The target is Cupin, a protein from Bacteria, and the binder is a nanobody. Residues are numbered sequentially along each chain shown, so nanobody positions follow no antibody numbering scheme.

Target sequence: MSREAGPFHLDSTYFRLRPDASAQPLPVGESFWQELSSGALGDFHNEYLVTTHSFSENWPMWEMHPNGDEIVVLLSGSVDFILEKKTGNRVMPLRDCGGWVLVPSGMWHTAKVNAPSTMLFITAGEGTQHRQVDL

Starting nanobody: QVQLQESGGGLVQSGGSLRLSCAASRNSSGLDAMGWYRQAPGNQRELVASISEDGDTYYVDSVKGRFTISRDIAENTVYLQMNSLNPEDTAVYYCKGEKYVLKISLEYWGKGTQVTVSS

Folding the sequences together gives this model.
């Protein structure tokens, strides 16, 4: 069957971006995150996952992607996106739809959520690590 | 799919001890945190103790000094040692596991095990 072109919606379909530059739609059902966590969707080696998430509270964790970059796009709301740096954390305010940041591979990051916000993520997520934000 | 199985509940006299265990299914290795909650009849489920993958622990004030949470990462199991039990500790105790997947926190709950402390 030919690859379906859509239309798609960010609430119900994510995308897997493969190393050969092809894009695969991923239906987002009730078990999507469990399937991703268990490896049932594969290991995403050298691949990007395009997702969306909404937040109303500060992120409880620092996150780091050791095997590639992440692009984060604000679709709505207001956040302070924070990169951990030895010389002092870099705070990047995102206030307008279409504001975006690049998170380099290996960079610990988190967010303060100033209002209910929705963001789009393009993530090289293989091997992602988490660490609790100090209270 | 992660599945959690509690054991070790039962009836005990005031002042006694119980040890709860919660085993996670083998394909659930790498949970970021595990913990124990309890729910007495008519009350909301409340946190009792938690332990992170790094071994950091938290206890609600009413159990500090009496309860100890520990984790065997190799066996994917969390334990709750409950000493100096009193009737106020009577509840169904639930095991909770957490796994962070990118920006999402997945929560897993056991079916619960009854702890009854007689006066």
């Amino acid at each position: 069957m030919s690859r379906e072109a859509g239309p798609f919606h960010l609430d119900s379909t994510y995308f897997r971006l493969r190393p050969d530059a092809s894009a695969q739609p991923l239906p987002v059902g009730e078990s999507f995150w469990q399937e991703l966590s268990s490896g049932a969707l594969g290991d995403f080696h050298n691949e990007y996952l395009v997702t969306t998430h909404s937040f109303s509270e500060n992120w409880p964790m620092w996150e780091m992607h050791p095997n590639g970059d992440e692009i984060v796009v604000l679709l709505s709301g207001s956040v302070d996106f924070i990169l951990e740096k030895k010389t002092g954390n870099r705070v990047m305010p995102l206030r307008d739809c279409g504001g975006w940041v690049l998170v380099p591979s290996g960079m610990w990051h988190t967010a303060k959520v100033n209002a209910p916000s929705t963001m789009l993520f393009i993530t090289a997520g293989e091997g992602t690590q988490h660490r609790q934000v100090d209270l | 799919q992660v599945q959690l199985q509690e054991s070790g509940g039962g009836l005990v006299q005031s002042g006694g001890s119980l040890r709860l265990s919660c085993a996670a299914s083998r394909n659930s290795s790498g949970l970021d945190a595990m913990g124990w909650y309890r729910q007495a009849p008519g009350n909301q489920r409340e946190l009792v103790a938690s332990i992170s993958e790094d071994g950091d622990t938290y206890y609600v004030d009413s159990v500090k000094g009496r309860f100890t949470i520990s984790r065997d990462i190799a066996e994917n199991t969390v334990y709750l040692q409950m000493n100096s039990l009193n009737p106020e500790d009577t509840a169904v105790y639930y095991c909770k596991g957490e796994k962070y997947v990118l920006k999402i926190s997945l929560e897993y709950w056991g079916k619960g095990t009854q702890v009854t402390v007689s006066s």

Structures and outcomes here are all computed predictions; no binding has been measured.

## V101A + I104P

Both mutations fall in CDR3 of the nanobody. In the starting design, V101 packs against W33, L36 and S37 of the target, while I104 sits against W33 and H53. V101A trims a branched side chain to a single methyl group, and I104P puts a rigid proline in the loop.

The mutant ranks far worse than the start, which remains the working design. The model gives no reliable placement for either new residue, so the lost contacts can't be traced one by one. A likely reason is that alanine is too small to fill valine's place beside W33 and L36, while proline restricts the loop. The two effects can't be separated here.

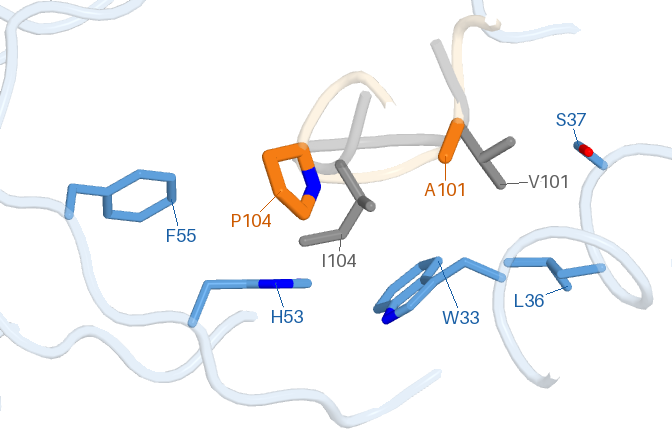
The V101A and I104P mutations in close-up, with the old side chains in gray, the new ones in orange, and target residues W33, L36, S37, H53 and F55 in blue. In every panel, a dashed line is a polar contact in that particular model; only those that persist from model to model count as bonds in the text.

## D56R + K103R + I104V

D56, in CDR2, has no steady contact with the target. K103, in CDR3, packs among H53, F55, W59, E63 and F121 and forms salt bridges with E63 and E70. I104 still lies against W33 and H53. The mutations reverse the charge at 56, exchange one positive side chain for another at 103, and shorten the side chain at 104.

This mutant is predicted to strengthen binding, and it becomes the working design. R56 now forms a salt bridge with target D134 and a hydrogen bond to the backbone of Q132. R103 keeps both salt bridges and adds a hydrogen bond to T123, and V104 keeps its predecessor's contacts. The new attraction between R56 and D134 probably helps, but the three mutations came together and their shares are unknown.

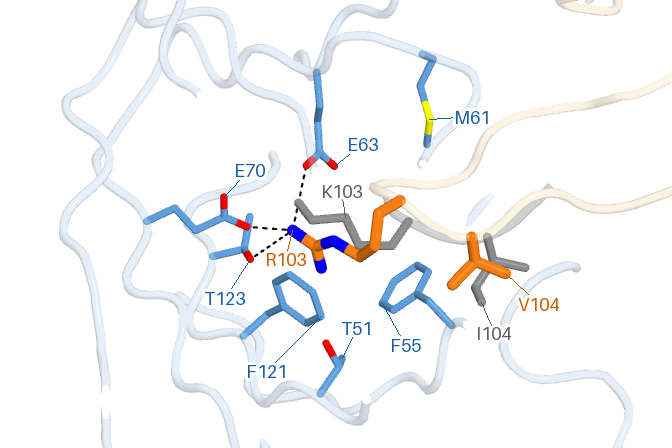
K103R and I104V in close-up, beside target residues T51, F55, M61, E63, E70, F121 and T123.

## S52N + R103Y

S52, in CDR2, packs on target Q132. R103 holds the salt bridges to E63 and E70, the hydrogen bond to T123, and packing against F55, W59, E63 and F121. S52N brings in a larger polar side chain; R103Y replaces a positive charge with an aromatic ring.

The change is predicted to be tolerated: the mutant ranks about level with the working design, which stays in place. N52 adds a hydrogen bond to Q132. Y103 gives up the salt bridges but packs against W33, H53, F55, W59, E63 and F121, and hydrogen-bonds to T51. Its broad ring and hydroxyl may make up for the missing charge, though R56 also loses its contacts with Q132.

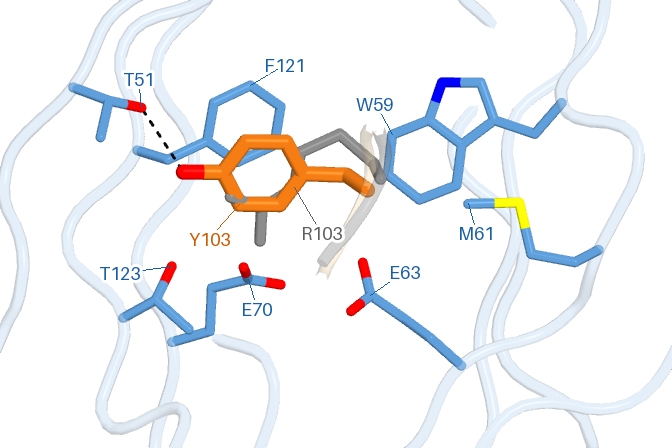
R103Y in close-up, with target residues T51, W59, M61, E63, E70, F121 and T123.

## L102V + R103A

L102, in CDR3, packs on W33 and T128, and its backbone hydrogen-bonds to H130. R103 has the same salt bridges and packing as before. L102V shortens one side chain, and R103A removes most of the other.

Predicted affinity falls sharply, and the working design is unchanged. A103 still touches W59 and F121 but has no salt bridge. V102 packs on T123 instead, without the backbone bond to H130. Alanine offers neither arginine's charge nor tyrosine's ring, which may explain much of the loss, although L102V could contribute too.

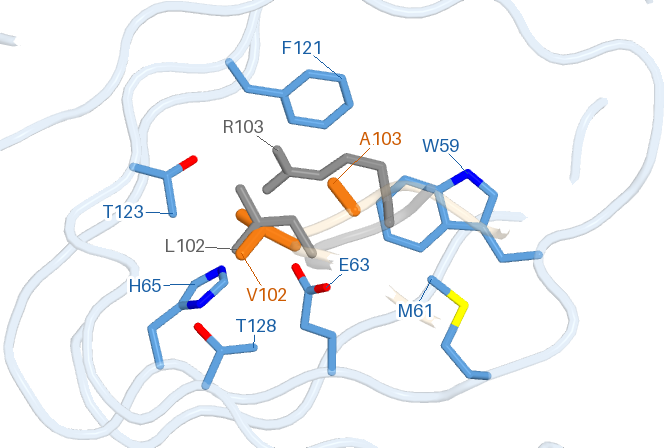
R103A and L102V in close-up, near target residues W59, M61, E63, H65, F121, T123 and T128.

## D32N + A33V

These neighbors are in CDR1, at the edge of the interface, and each makes only slight contact with Q132. D32N removes a negative charge; A33V adds a little hydrophobic bulk.

The pair is predicted to be advantageous, and both mutations are carried forward in a new working design. Yet the contacts hardly move: N32 grazes H130 as well as Q132, and V33 stays where A33 was. They don't explain the gain.

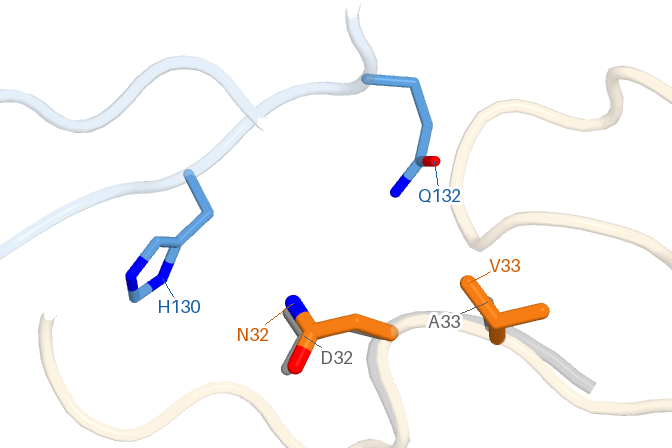
D32N and A33V in close-up, beside target residues H130 and Q132.

## V101A + V104I + Y108P

V101 packs against W33, L36 and S37, and V104 against W33 and H53. Y108, farther along CDR3, only grazes Q34. The mutant shrinks the first side chain, lengthens the second and puts proline at the third.

The modelled interaction gets much weaker, and the working design stands. None of the three new residues has a trustworthy position, so there are no new contacts to read. Loss of valine's bulk at 101 is again a plausible cause, but proline at 108 could equally disturb the loop.

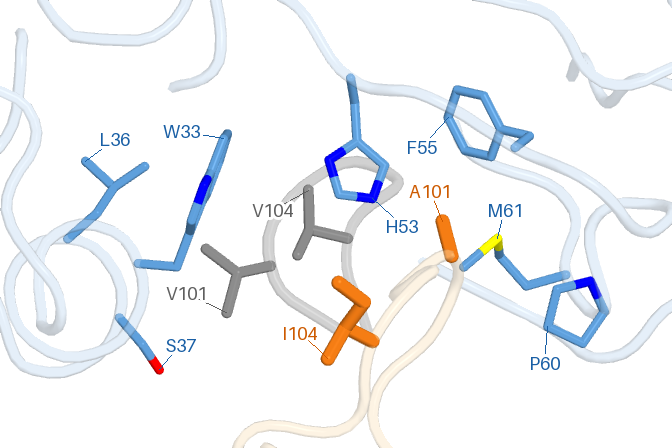
V101A and V104I in close-up, with the mutant laid onto the earlier design's pose, beside target residues W33, L36, S37, H53, F55, P60 and M61.

## S29V + V33D + R103G

S29, in CDR1, has no steady target contact, and V33 makes only a slight one with Q132. R103 brings its salt bridges, its hydrogen bond to T123 and its packing. The mutations make 29 hydrophobic and 33 acidic, and strip 103 of its side chain.

The mutant ranks worse, and the working design is kept. V29 now packs on S38, and D33 touches Q132 no more than V33 did. G103 keeps only its backbone hydrogen bond to E63. Without a side chain it can't provide charge or packing, the likeliest source of the loss, though the other two mutations aren't cleared.

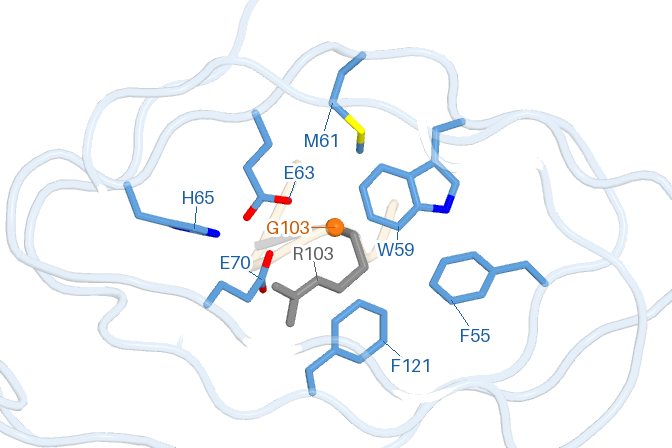
R103G in close-up, with target residues F55, W59, M61, E63, H65, E70 and F121.

## R56Y + L102V

R56 forms a salt bridge with D134, hydrogen-bonds to the backbone of Q132 and packs on that residue. L102 packs on T128 and hydrogen-bonds through its backbone to H130. R56Y swaps charge for an aromatic ring, and L102V shortens the aliphatic side chain.

This combination is predicted to be strongly damaging, so the working design doesn't change. Y56 only brushes L135. V102 keeps the backbone bond but packs on W33 rather than T128. Tyrosine can't replace arginine's charge opposite D134, which probably matters, but the pair doesn't show how much each mutation costs.

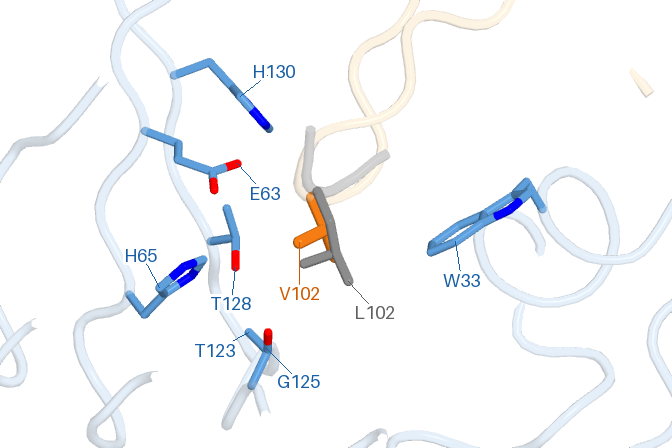
L102V in close-up, near target residues W33, E63, H65, T123, G125, T128 and H130.

## Y100I + L102K

Y100, in CDR3, packs on P60, M61 and H130 and hydrogen-bonds to Q132. L102 packs on T128, with its backbone bonded to H130. Y100I removes both ring and hydroxyl, and L102K places a positive charge where a hydrophobic side chain was.

The mutant ranks far worse, leaving the working design as it was. Neither new residue is placed with confidence. Isoleucine can't make tyrosine's side-chain hydrogen bond, and lysine is a poor substitute for a greasy leucine; either could be responsible.

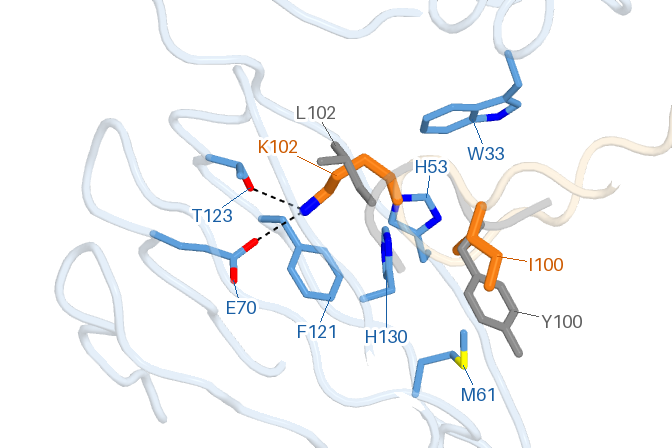
L102K and Y100I in close-up, beside target residues W33, H53, M61, E70, F121, T123 and H130.

## Y100S + L102I + Y108L

Y100 and L102 have the contacts just described, and Y108 grazes Q34. Y100S keeps a hydroxyl but loses the ring, L102I changes where the side chain branches, and Y108L removes another aromatic ring.

Predicted affinity drops by a large margin, and the working design holds. Again, the new residues lack a dependable pose. Serine is too small to cover the surface tyrosine covers, a reasonable partial explanation in a triple mutant.

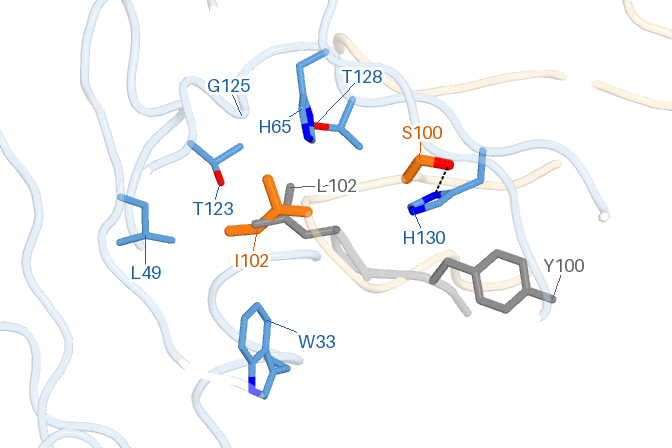
L102I and Y100S in close-up, with target residues W33, L49, H65, T123, G125, T128 and H130.

## N32D + Y100E

N32 lightly touches H130 and Q132, while Y100 packs on P60, M61 and H130 and hydrogen-bonds to Q132. N32D restores the starting residue, and Y100E trades an aromatic ring for an acidic chain.

The mutant is predicted to bind far more weakly, and the working design remains. E100 still packs on M61 and H130 but loses P60 and the bond to Q132. D32 now only grazes M61. Glutamate has no ring to pack with, a probable part of the penalty, though N32D may add to it.

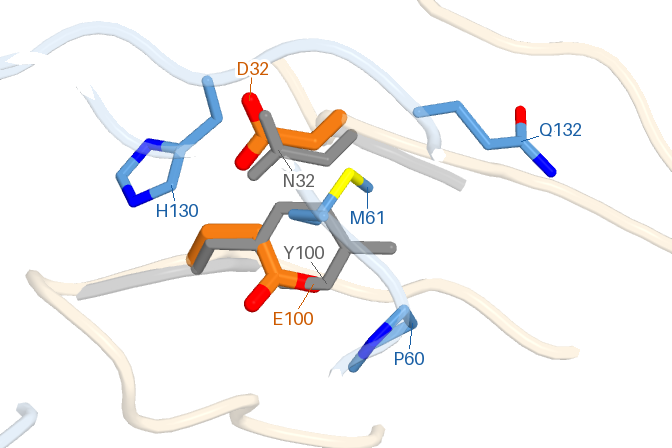
Y100E and N32D in close-up, beside target residues P60, M61, H130 and Q132.

## L102I + V104I

L102 packs on T128 and bonds through its backbone to H130; V104 packs on W33 and H53. L102I keeps the size but changes the shape, and V104I restores the starting residue.

The modelled interaction gets weaker, and neither mutation is kept. I104 retains both of V104's contacts. I102 keeps the backbone bond but no longer packs on T128, and R103 stops packing on E63. Isoleucine's different branching may fit less well at 102, but the pair leaves this unproven.

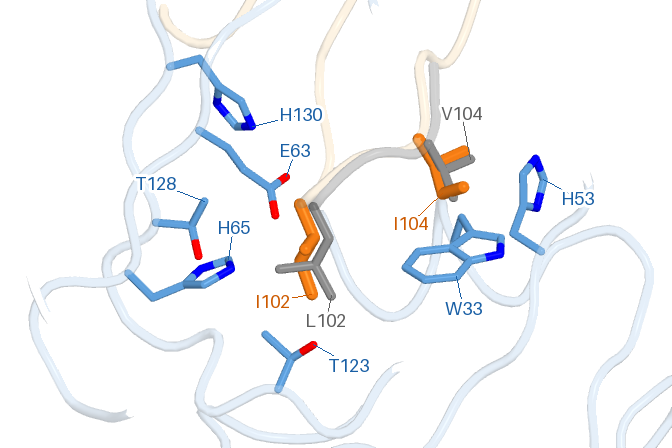
L102I and V104I in close-up, with target residues W33, H53, E63, H65, T123, T128 and H130.

## E53D + S105V

E53, in CDR2, only grazes H130, and S105, in CDR3, has no steady contact. E53D shortens an acidic side chain by one carbon; S105V replaces a small polar residue with a hydrophobic one.

The mutant ranks better and becomes the working design. D53 hydrogen-bonds to Q132, neighboring D54 now packs on Q132, and V105 packs on P60. The added polar and hydrophobic contacts fit the gain, without showing which mutation matters more.

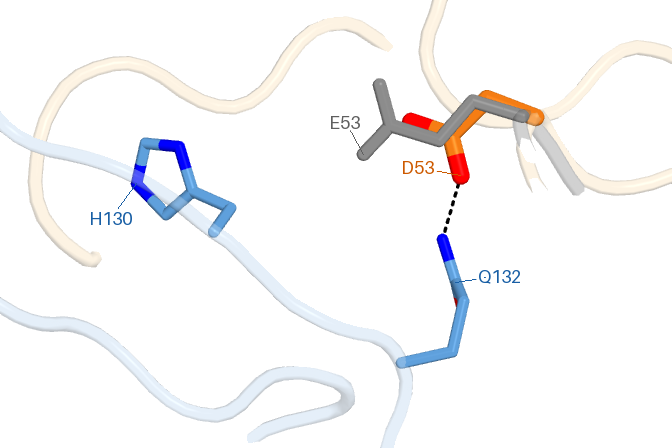
E53D in close-up, beside target residues H130 and Q132.

## S29P + K99H

S29 has no steady contact, and K99, at the start of CDR3, only grazes S37. S29P introduces a rigid residue, and K99H exchanges a long charged chain for a ring.

Predicted binding is essentially unchanged, and the working design is retained. P29 still lacks a steady contact, and H99 touches S37 as lightly as K99 did. Residues this marginal have little contact to lose.

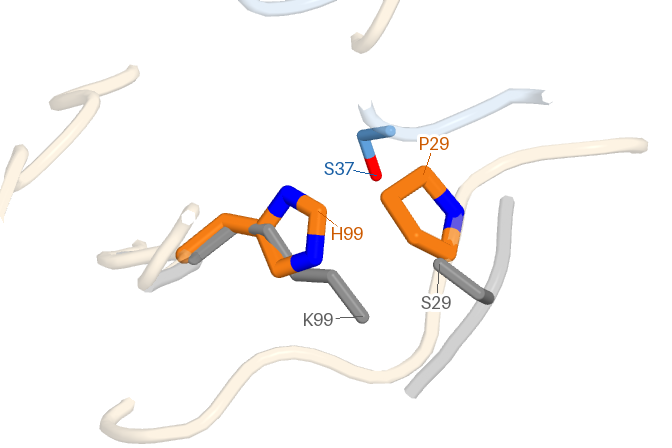
K99H and S29P in close-up, beside target residue S37.

## Y100F + R103L

Y100 packs on P60, M61 and H130 and hydrogen-bonds to Q132. R103 holds its salt bridges to E63 and E70, its bond to T123 and its packing. Y100F removes only a hydroxyl; R103L removes the charge but leaves a hydrophobic chain.

The mutant is predicted to be much the weaker binder, and the working design stays. F100 keeps M61 and H130 but loses P60 and the bond to Q132. L103 still packs on F55, W59, E63 and F121, yet makes no polar contact. Packing alone therefore seems insufficient here, though the two losses can't be divided.

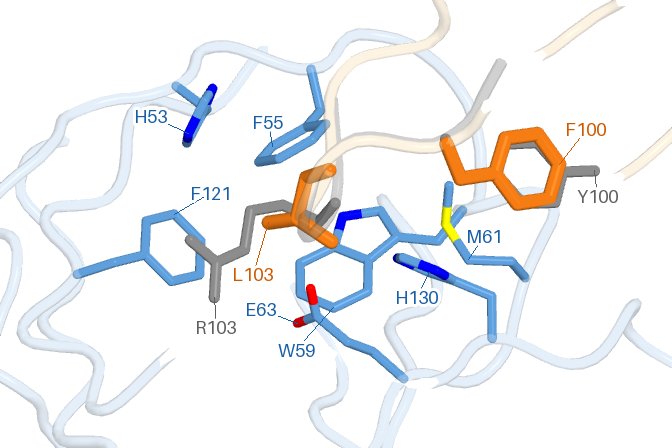
R103L and Y100F in close-up, near target residues H53, F55, W59, M61, E63, F121 and H130.

## S52R + R103G

S52 packs on Q132, and R103 has the contacts just listed. S52R adds a long positive chain, while R103G deletes one.

The mutant ranks far worse, so the working design stands. R52 packs on Q132 and hydrogen-bonds to the backbone of V133, a bond that R56 loses. G103 keeps only its backbone bond to E63. The new arginine seems to take over a contact already present, while the charge beside E63 and E70 disappears.

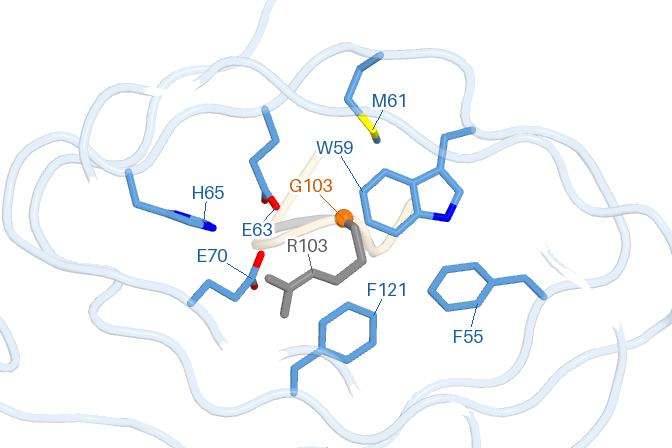
R103G in close-up, with target residues F55, W59, M61, E63, H65, E70 and F121.

The overall best is the mutant that introduced E53D + S105V, which also carries D56R, K103R, I104V, D32N and A33V. It is predicted to rank far better than the start.

Final design: QVQLQESGGGLVQSGGSLRLSCAASRNSSGLNVMGWYRQAPGNQRELVASISDDGRTYYVDSVKGRFTISRDIAENTVYLQMNSLNPEDTAVYYCKGEKYVLRVVLEYWGKGTQVTVSS

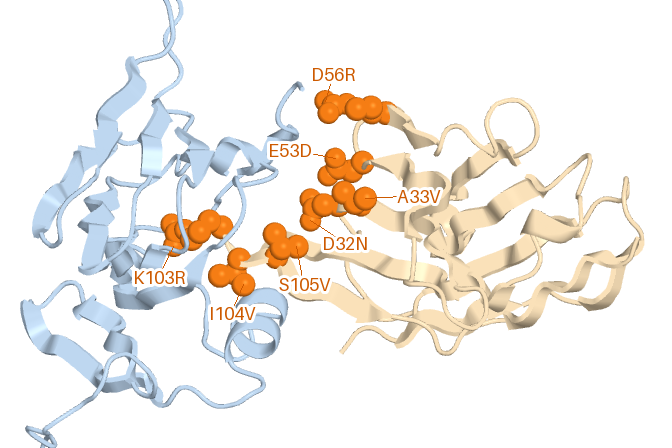
The whole final complex, with the target in pale blue, the nanobody in pale orange, and the side chains that differ from the start as orange spheres.

## What this target wants from a binder

The predictions favor a CDR3-centered interface supported by CDR2. Position 103 needs a side chain that does several jobs beside E63, E70 and the aromatic residues F55, W59 and F121. Arginine is the choice carried forward, and tyrosine looks tolerable. Alanine, glycine and leucine all appear in weaker mutants, always with other mutations.

At 100, tyrosine is favored for its ring against P60, M61 and H130 and its hydrogen bond to Q132. Isoleucine, serine, glutamate and phenylalanine all accompany large losses. Position 102 favors leucine: valine, isoleucine and lysine appear only in weaker combinations. Position 101 favors valine against W33 and L36, and alanine there is best avoided. Position 104 suits a modest aliphatic residue, with valine in the best design and proline a poor prospect. L106 packs on W33 and Q34 but was never varied.

In CDR2, arginine at 56 suits acidic D134, and aspartate at 53 suits polar Q132. Valine at 105 adds contact with P60. N32 and V33 belong to the best design for reasons the contacts don't show. Positions 29 and 99 seem more forgiving. Because every mutant combined mutations, these preferences are inferences about combinations, not measured effects of single residues.